User: The target is acyl carrier protein from Fluviispira: MENNYLINTVLNIFEKDITTEIYEEEIEWDSLNTISIMVLLSENFCINEKPENLEMLKKFKDLFEYFNTIAIKSINKL

The starting antibody Fv, numbered sequentially along each chain (H: heavy, L: light; target residues take no prefix), is: VH: EVKLVESGGDLVKPGGSLKLSCAASGFKRRNLWMSWVRQTPDKRLEWVATISSRGGSTYYPDSVKGRFTISRDNAKNTLYLQIDSLKSEDTAIYFCARHGAIPTMAYWGQGTSVTVSS VL: DIVMTQSPATLSVTPGDRVSLSCRASQTVIRSLHWYQQKSHESPRLLIKFASTLASGIPSRFSGSGSGSDFTLSINSVEPEDVGVYYCQNDFVVPLTFGGGTKLEIK

The two are predicted to dock like this:
């Protein structure tokens, strides 16, 4: 996907790199990273996501797919 | 008290090499993404490299790909840019930038000057 | 590559004027559009992130609007210290690209 940069920048919030292992790594949600993801969604995509819904994303691959879906939908709305 | 200080800029001949450094201090989070952005004499800004939290991902525009290498040493809170096969169009002020947790280039150093002259 | 086009190239104004600076992207960047201010002899400073959110410490006279490919930076009452060059920047896809800048001058 041409948006590997955008999606990969989400890992900045967790201070982690893309590796082959990251996709299966479980997300350790805390208040700081949850709020940061919520702010990113609101500011970049105009999405007001609830922290409970984010915390249901268990592995980083789930978070990447969530953002990939949103990015595609945002492009199509324009 | 966040601070970014670039160094290593110099006058060099075409075909030469330089290594730029950027020392970071005062940041609560140590492993955020960092970038190099250069400003050419005509005042245009050009992004030249970005590196992920631990160096596992690097990004470059085609204009510098293969000649520039971004790297970081998180133990020293230092960002590097190796610049090889220098051309006259590489003449610029090189800024170090640190991304915020929400990834934008939120913090900038004062820049280091690179001049490529025959 | 996404080309960021800024207009006007130079804007000469009187203190207190309301001004608008334009930035147009050649393809959609959604809201991954940021504005920077660079004063004389200084490094760039993040001014607006994600089209409309003020960066920390930025006065409320600055505002941003737009999404997709057409963006505006507004200053509702220009101050003398606002003199400088304003750049828009895409970070939606690589390469990250800047506009050519709009120079703001006081007349």
């Amino acid at each position: 996907m041409e948006n590997n940069y955008l999606i990969n920048t989400v890992l900045n919030i967790f201070e982690k790199d893309i590796t082959t292992e990251i996709y299966e790594e479980e997300i350790e949600w805390d208040s700081l990273n949850t709020i940061s993801i919520m702010v990113l969604l609101s500011e970049n995509f105009c999405i007001n996501e609830k922290p409970e819904n984010l915390e249901m994303l268990k592995k980083f691959k789930d978070l990447f797919e969530y953002f990939n879906t949103i990015a595609i939908k945002s492009i199509n709305k324009l | 008290e966040v601070k970014l200080v670039e160094s290593g800029g110099d006058l060099v001949k075409p075909g030469g090499s330089l290594k730029l450094s950027c020392a970071a201090s005062g940041f609560k989070r140590r492993n955020l993404w960092m970038s190099w952005v250069r400003q050419t004499p005509d005042k245009r800004l050009e992004w030249v490299a970005t590196i992920s939290s631990r160096g596992g991902s690097t990004y470059y525009p085609d204009s510098v790909k293969g000649r520039f290498t971004i790297s970081r040493d998180n133990a020293k809170n230092t960002l590097y840019l190796q610049i090889d096969s220098l051309k006259s169009e590489d003449t610029a002020i090189y800024f170090c930038a640190r991304h915020g947790a929400i990834p934008t280039m939120a913090y900038w150093g004062q820049g280091t000057s690179v001049t490529v002259s025959s | 590559d996404i080309v960021m086009t800024q207009s006007p190239a130079t804007l000469s104004v009187t203190p207190g004027d309301r001004v608008s600076l334009s930035c147009r992207a050649s393809q959609t960047v959604i809201r991954s559009l940021h504005w920077y201010q660079q004063k004389s002899h200084e490094s760039p400073r993040l001014l607006i992130k994600f089209a409309s959110t003020l960066a920390s410490g930025i006065p409320s006279r600055f505002s941003g609007s737009g999404s997709g490919s057409d963006f505006t930076l507004s200053i509702n009452s220009v101050e003398p210290e606002d003199v400088g060059v304003y750049y828009c920047q895409n970070d939606f896809v690589v390469p990250l690209t800047f506009g050519g800048g709009t120079k703001l001058e006081i007349k």

Expert: All structures and effects here come from comparing computed predictions, not from measurement.

User: How is the favourability of binding affected by H:Tyr59 to Asn, L:Thr28 to Asp and L:Phe50 to Met?

Expert: Predicted favourability drops sharply, and the variant has no reliable placement. H:Tyr59 packs on Tyr5 and hydrogen-bonds to Asn8, L:Thr28 touches Ile75, and L:Phe50 covers Leu40, Glu43 and Asn44. Removing the aromatic rings may cost packing. The starting design remains the parent sequence.

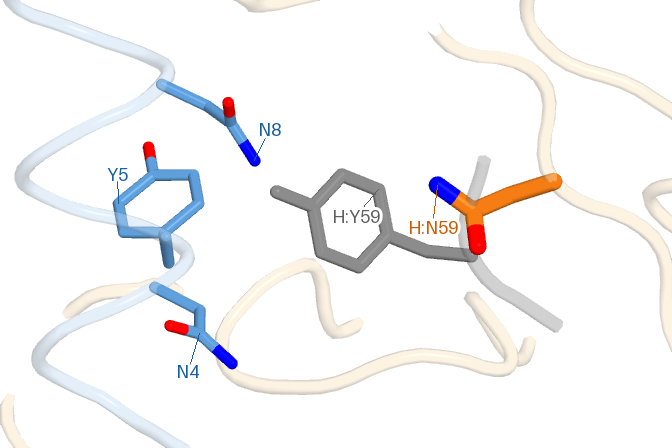
H:Tyr59 to Asn near Asn4, Tyr5 and Asn8, with the old side chain gray, the new one orange and target residues blue. Each close-up shows one of several predicted models, with close polar atoms joined by dashes; the text counts only contacts that most of the models share.

User: True or false: H:Arg29 to Gly, H:Gly55 to Thr and L:Asp91 to Tyr would cost binding.

Expert: True, a large loss is predicted, with no dependable structure. Glycine cannot reproduce H:Arg29's salt bridge to Glu15 or its hydrogen bond to the Ile13 backbone. Threonine might strain CDR-H2, where H:Gly55's backbone binds Asp17. L:Asp91 only grazes Tyr5.

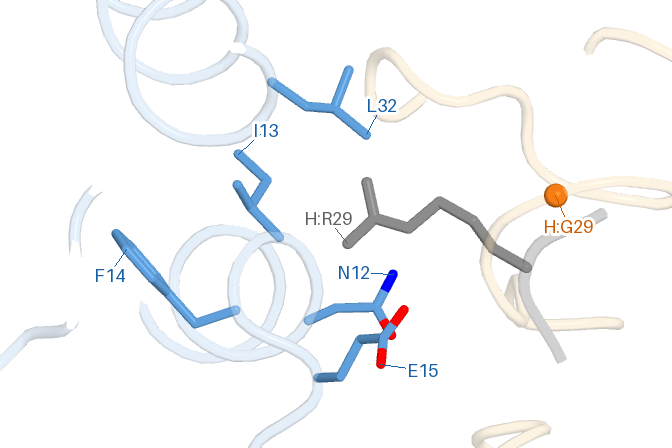
H:Arg29 to Gly near Ile13 and Glu15.

User: Do H:Ser52 to Asn, H:Ser53 to Ala and L:Arg31 to Ser improve binding, or are they a liability?

Expert: They are a major predicted liability, leaving the placement uncertain. In the parent sequence, H:Ser52 and the H:Ser53 backbone hydrogen-bond to Asp17. L:Arg31 bonds to the Glu43 backbone and lies against Asn44 and Cys46, a reach serine probably lacks.

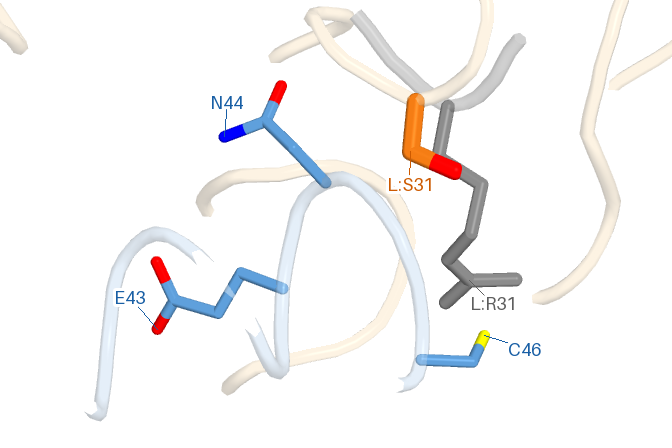
L:Arg31 to Ser near Glu43, Asn44 and Cys46.

User: What happens to binding with L:Ile30 to Asn and L:Arg31 to Thr?

Expert: It falls steeply in the model, which finds no convincing arrangement. L:Ile30 sits against Phe45, Ser74 and Ile75, a largely hydrophobic patch that may suit asparagine poorly. Its neighbour in CDR-L1 also gives up arginine's length.

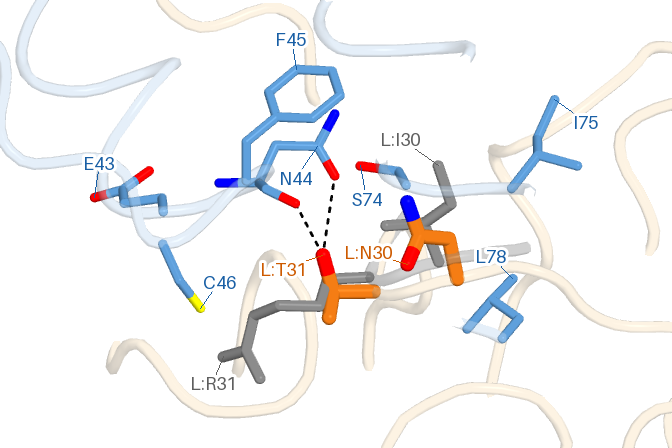
L:Ile30 to Asn and L:Arg31 to Thr near Glu43, Phe45 and Ile75.

User: True or false: H:Trp33 to Ala and H:Ser53 to Pro would weaken binding.

Expert: False, predicted binding improves, and this becomes the parent sequence. H:Ala33 gives up tryptophan's packing on Tyr5, Asn8, Thr9 and Asn12 but keeps the backbone bond to Asn12. H:Pro53 loses the bond to Asp17, stays against Glu15 and adds Asn12, while H:Arg54 gains a bond to the Glu15 backbone. Proline may stiffen the loop, though neither substitution is tested alone.

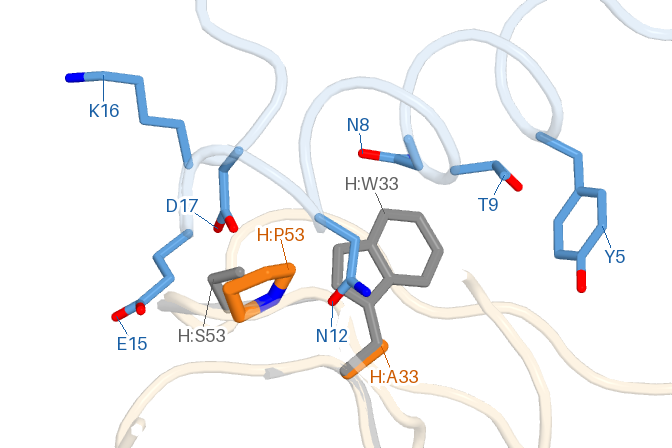
H:Trp33 to Ala and H:Ser53 to Pro near Tyr5, Asn12 and Glu15.

User: Do H:Arg54 to Lys and H:Pro103 to Met help or hurt?

Expert: Neither; they are predicted to be about neutral, so the parent sequence stays. Lysine keeps the Asp17 contacts but drops the bond to Glu15. Methionine adds Tyr5 to proline's Thr9 contact, and H:Ile102 reaches Leu40. These changes may offset each other.

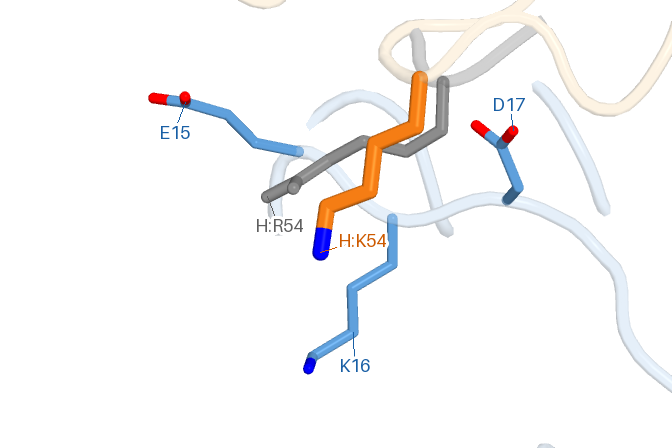
H:Arg54 to Lys near Glu15 and Asp17.

User: How does binding respond to H:Ser52 to His and L:Ser32 to Ala?

Expert: Modelled binding goes down a long way. Histidine rests on Asn8 instead of bonding to Asp17, and alanine keeps only the backbone bond to Asn44. H:Ser57 gains a backbone bond to Asp17, while H:Ile102 leaves Ser36. The lost serine hydroxyls plausibly matter.

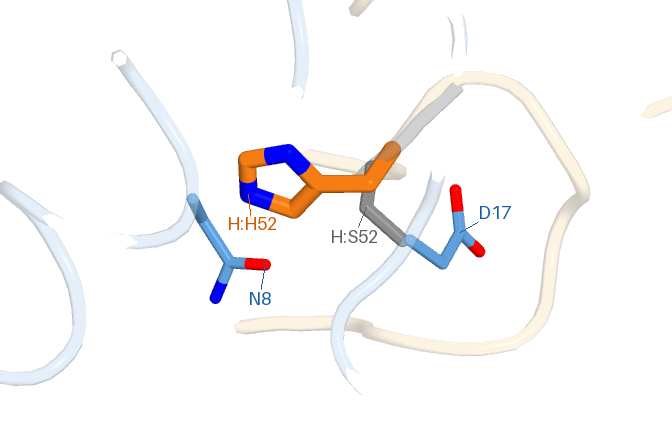
H:Ser52 to His near Asn8 and Asp17.

User: True or false: H:Arg54 to Lys with H:Gly56 to Leu would cost binding.

Expert: False, a gain is predicted, making this the parent sequence. H:Leu56 keeps glycine's backbone bond to Asp17 and adds packing against it. Lysine again holds Asp17 and loses the Glu15 bond. Since it appeared in a neutral variant, leucine is the likelier contributor, though not isolated.

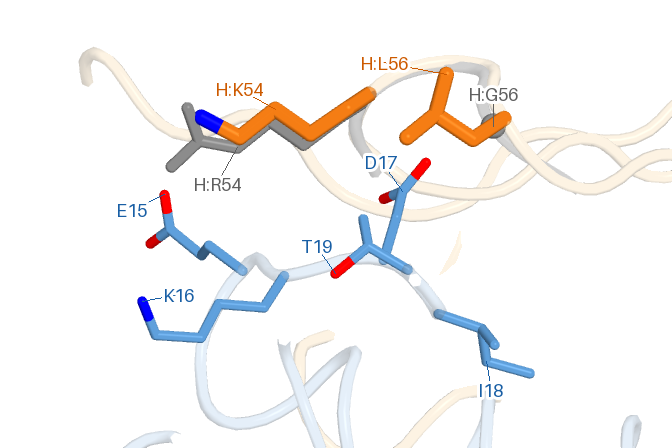
H:Arg54 to Lys and H:Gly56 to Leu near Glu15 and Asp17.

User: Are H:Ser52 to Tyr, H:Pro53 to Arg and L:Arg31 to Thr an improvement or a liability?

Expert: A severe liability in the prediction, with no trustworthy complex. Bulky residues replace the serine bonded to Asp17 and the proline against Asn12 and Glu15, perhaps crowding CDR-H2. Threonine may also be too short to bond to Glu43.

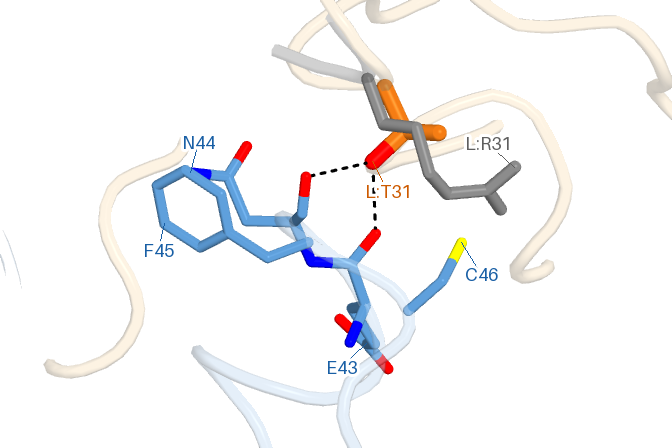
L:Arg31 to Thr near Glu43, Asn44 and Cys46.

User: How is binding affected by H:Arg29 to Phe, H:Gly55 to Asn and L:Ile30 to Val?

Expert: It is expected to drop greatly, and the placement is unresolved. H:Arg29 now only brushes Glu15, so a lost salt bridge is no explanation. Asparagine could disturb the turn at Asp17, and valine may underfill isoleucine's place against Phe45, Ser74 and Leu78.

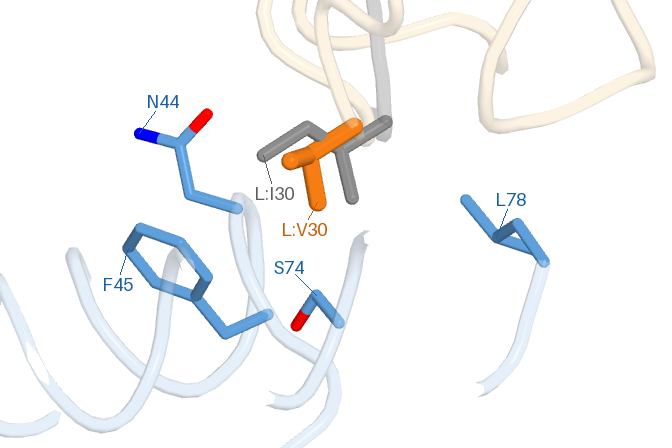
L:Ile30 to Val near Phe45, Ser74 and Leu78.

User: True or false: H:Arg30 to His and H:Ala101 to Val would reduce binding.

Expert: False, predicted binding is roughly retained, and the parent sequence stands. Histidine loses arginine's salt bridge and packing with Glu15. Valine keeps the backbone bond to Asn12 and adds Ile13, while H:Ile102 gains Leu40, so hydrophobic contact may compensate.

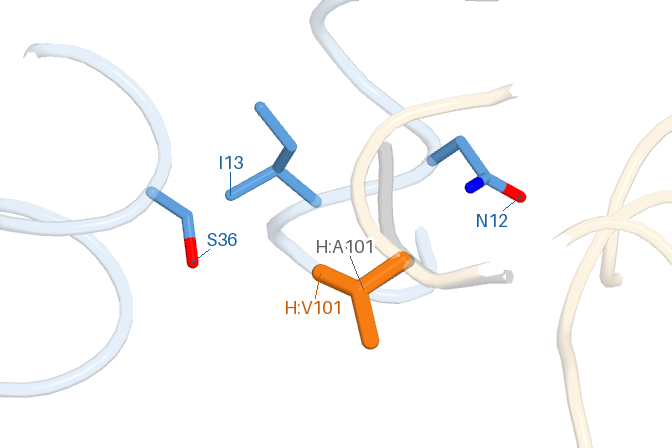
H:Ala101 to Val near Asn12 and Ile13.

User: Do H:Asn31 to His, H:Pro103 to Met and H:Thr104 to Gly help or hinder?

Expert: They improve predicted binding and are carried forward. Histidine preserves the backbone bond to Glu15. H:Met103 keeps Thr9 and, along with H:Ile102, gains Leu40, though L:Arg31 leaves Cys46. Neither residue at H:104 makes steady contact. Methionine was in a neutral variant earlier, so it may need glycine's flexibility next door.

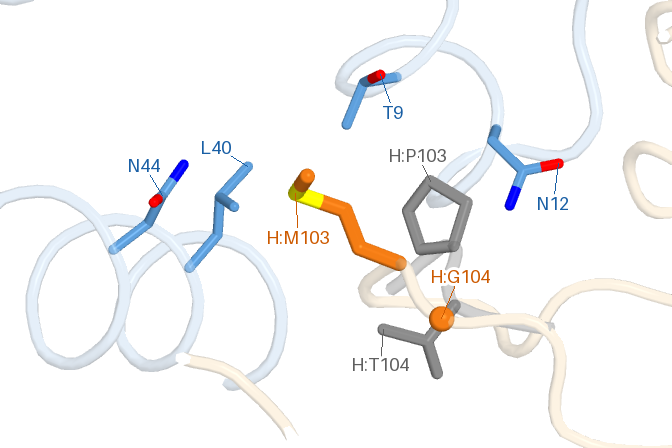
H:Pro103 to Met and H:Thr104 to Gly near Thr9 and Leu40.

User: What do H:Leu32 to Ile, H:Leu56 to Asp and H:Gly100 to Trp do to binding?

Expert: Computed binding falls heavily, with no credible docking. H:Leu32 packs on Asn12 and H:Gly100's backbone bonds to it, so there may be little room for tryptophan. Aspartate at H:56 could repel Asp17, where leucine packs.

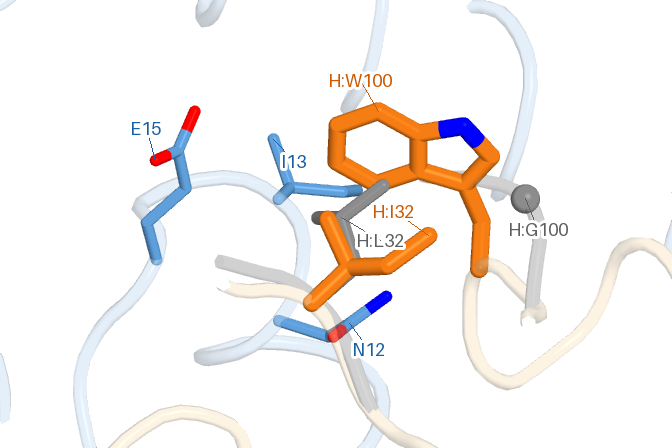
H:Gly100 to Trp and H:Leu32 to Ile near Asn12, Ile13 and Glu15, overlaid on the parent sequence's pose.

User: True or false: H:Tyr59 to His, H:Ile102 to Trp and L:Phe50 to Tyr would cost binding.

Expert: True, much predicted binding is lost. Histidine scarcely reaches Asn8, giving up tyrosine's bonds to Asn4 and Asn8 and its packing on Tyr5, which is a plausible cause. H:Trp102 still covers Ser36, Val39 and Leu40 and adds a bond to the Ser36 backbone. L:Tyr50 keeps phenylalanine's contacts.

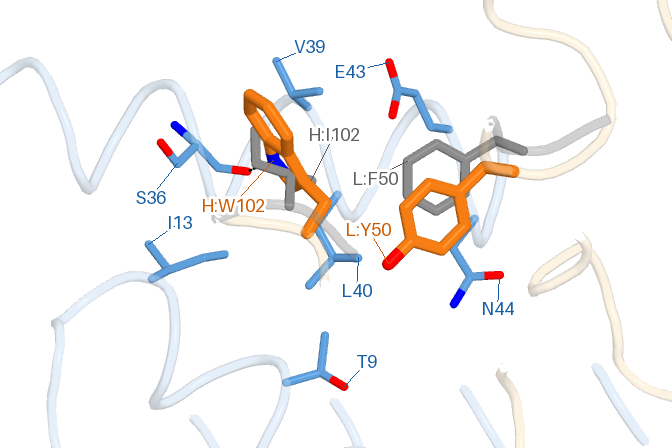
H:Ile102 to Trp and L:Phe50 to Tyr near Ser36, Leu40 and Glu43.

User: Are H:Leu32 to Gln and H:Gly55 to Tyr a benefit or a liability?

Expert: A large predicted liability, which the contacts do not explain. Glutamine trades packing on Asn12 for hydrogen bonds, and tyrosine keeps the backbone bond to Asp17. Every variant replacing H:Gly55 fares badly, hinting that the turn needs glycine.

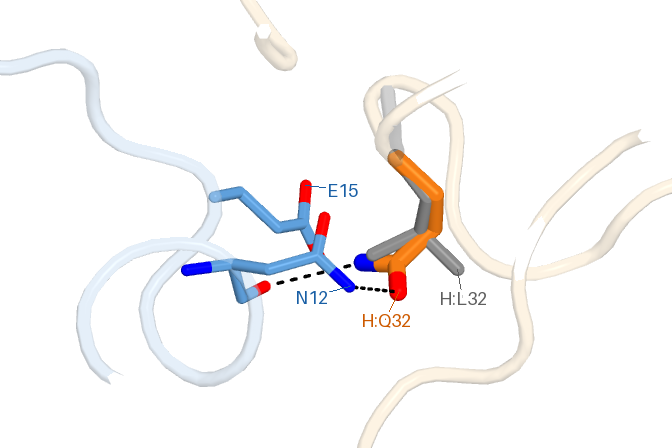
H:Leu32 to Gln near Asn12 and Glu15.

User: Which design is best overall?

Expert: The one combining H:His31, H:Ala33, H:Pro53, H:Lys54, H:Leu56, H:Met103 and H:Gly104. It is predicted to bind far better than the start, with a confidently modelled interface: VH: EVKLVESGGDLVKPGGSLKLSCAASGFKRRHLAMSWVRQTPDKRLEWVATISPKGLSTYYPDSVKGRFTISRDNAKNTLYLQIDSLKSEDTAIYFCARHGAIMGMAYWGQGTSVTVSS VL: DIVMTQSPATLSVTPGDRVSLSCRASQTVIRSLHWYQQKSHESPRLLIKFASTLASGIPSRFSGSGSGSDFTLSINSVEPEDVGVYYCQNDFVVPLTFGGGTKLEIK

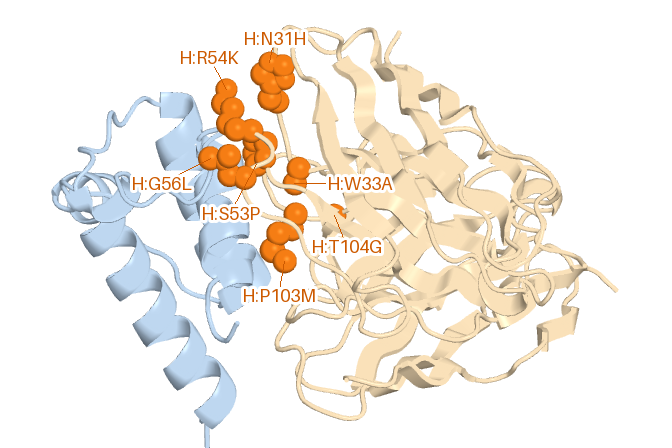
The whole final complex, with the target pale blue, the binder pale orange and side chains that differ from the start as orange spheres.

User: What does this target want from a binder?

Expert: The predictions favor backbone hydrogen bonds to Asn12 from H:33, H:100 and H:101, and to Asp17 from H:54 to H:56, supported by a small hydroxyl at H:52, proline at H:53, glycine at H:55 and leucine at H:56. They favor tyrosine at H:59 against Tyr5 and Asn8, with hydrophobic H:Ile102, H:Met103 and L:Phe50 around Leu40. The Glu43 to Phe45 stretch suits L:Ile30, the long L:Arg31 and the hydroxyl of L:Ser32.

They disfavor bulk at H:52, H:55 or H:100, negative charge beside Asp17, replacing H:Leu32, and shortening H:Tyr59, L:Ile30 or L:Arg31. Because substitutions always come in groups, each preference is an inference.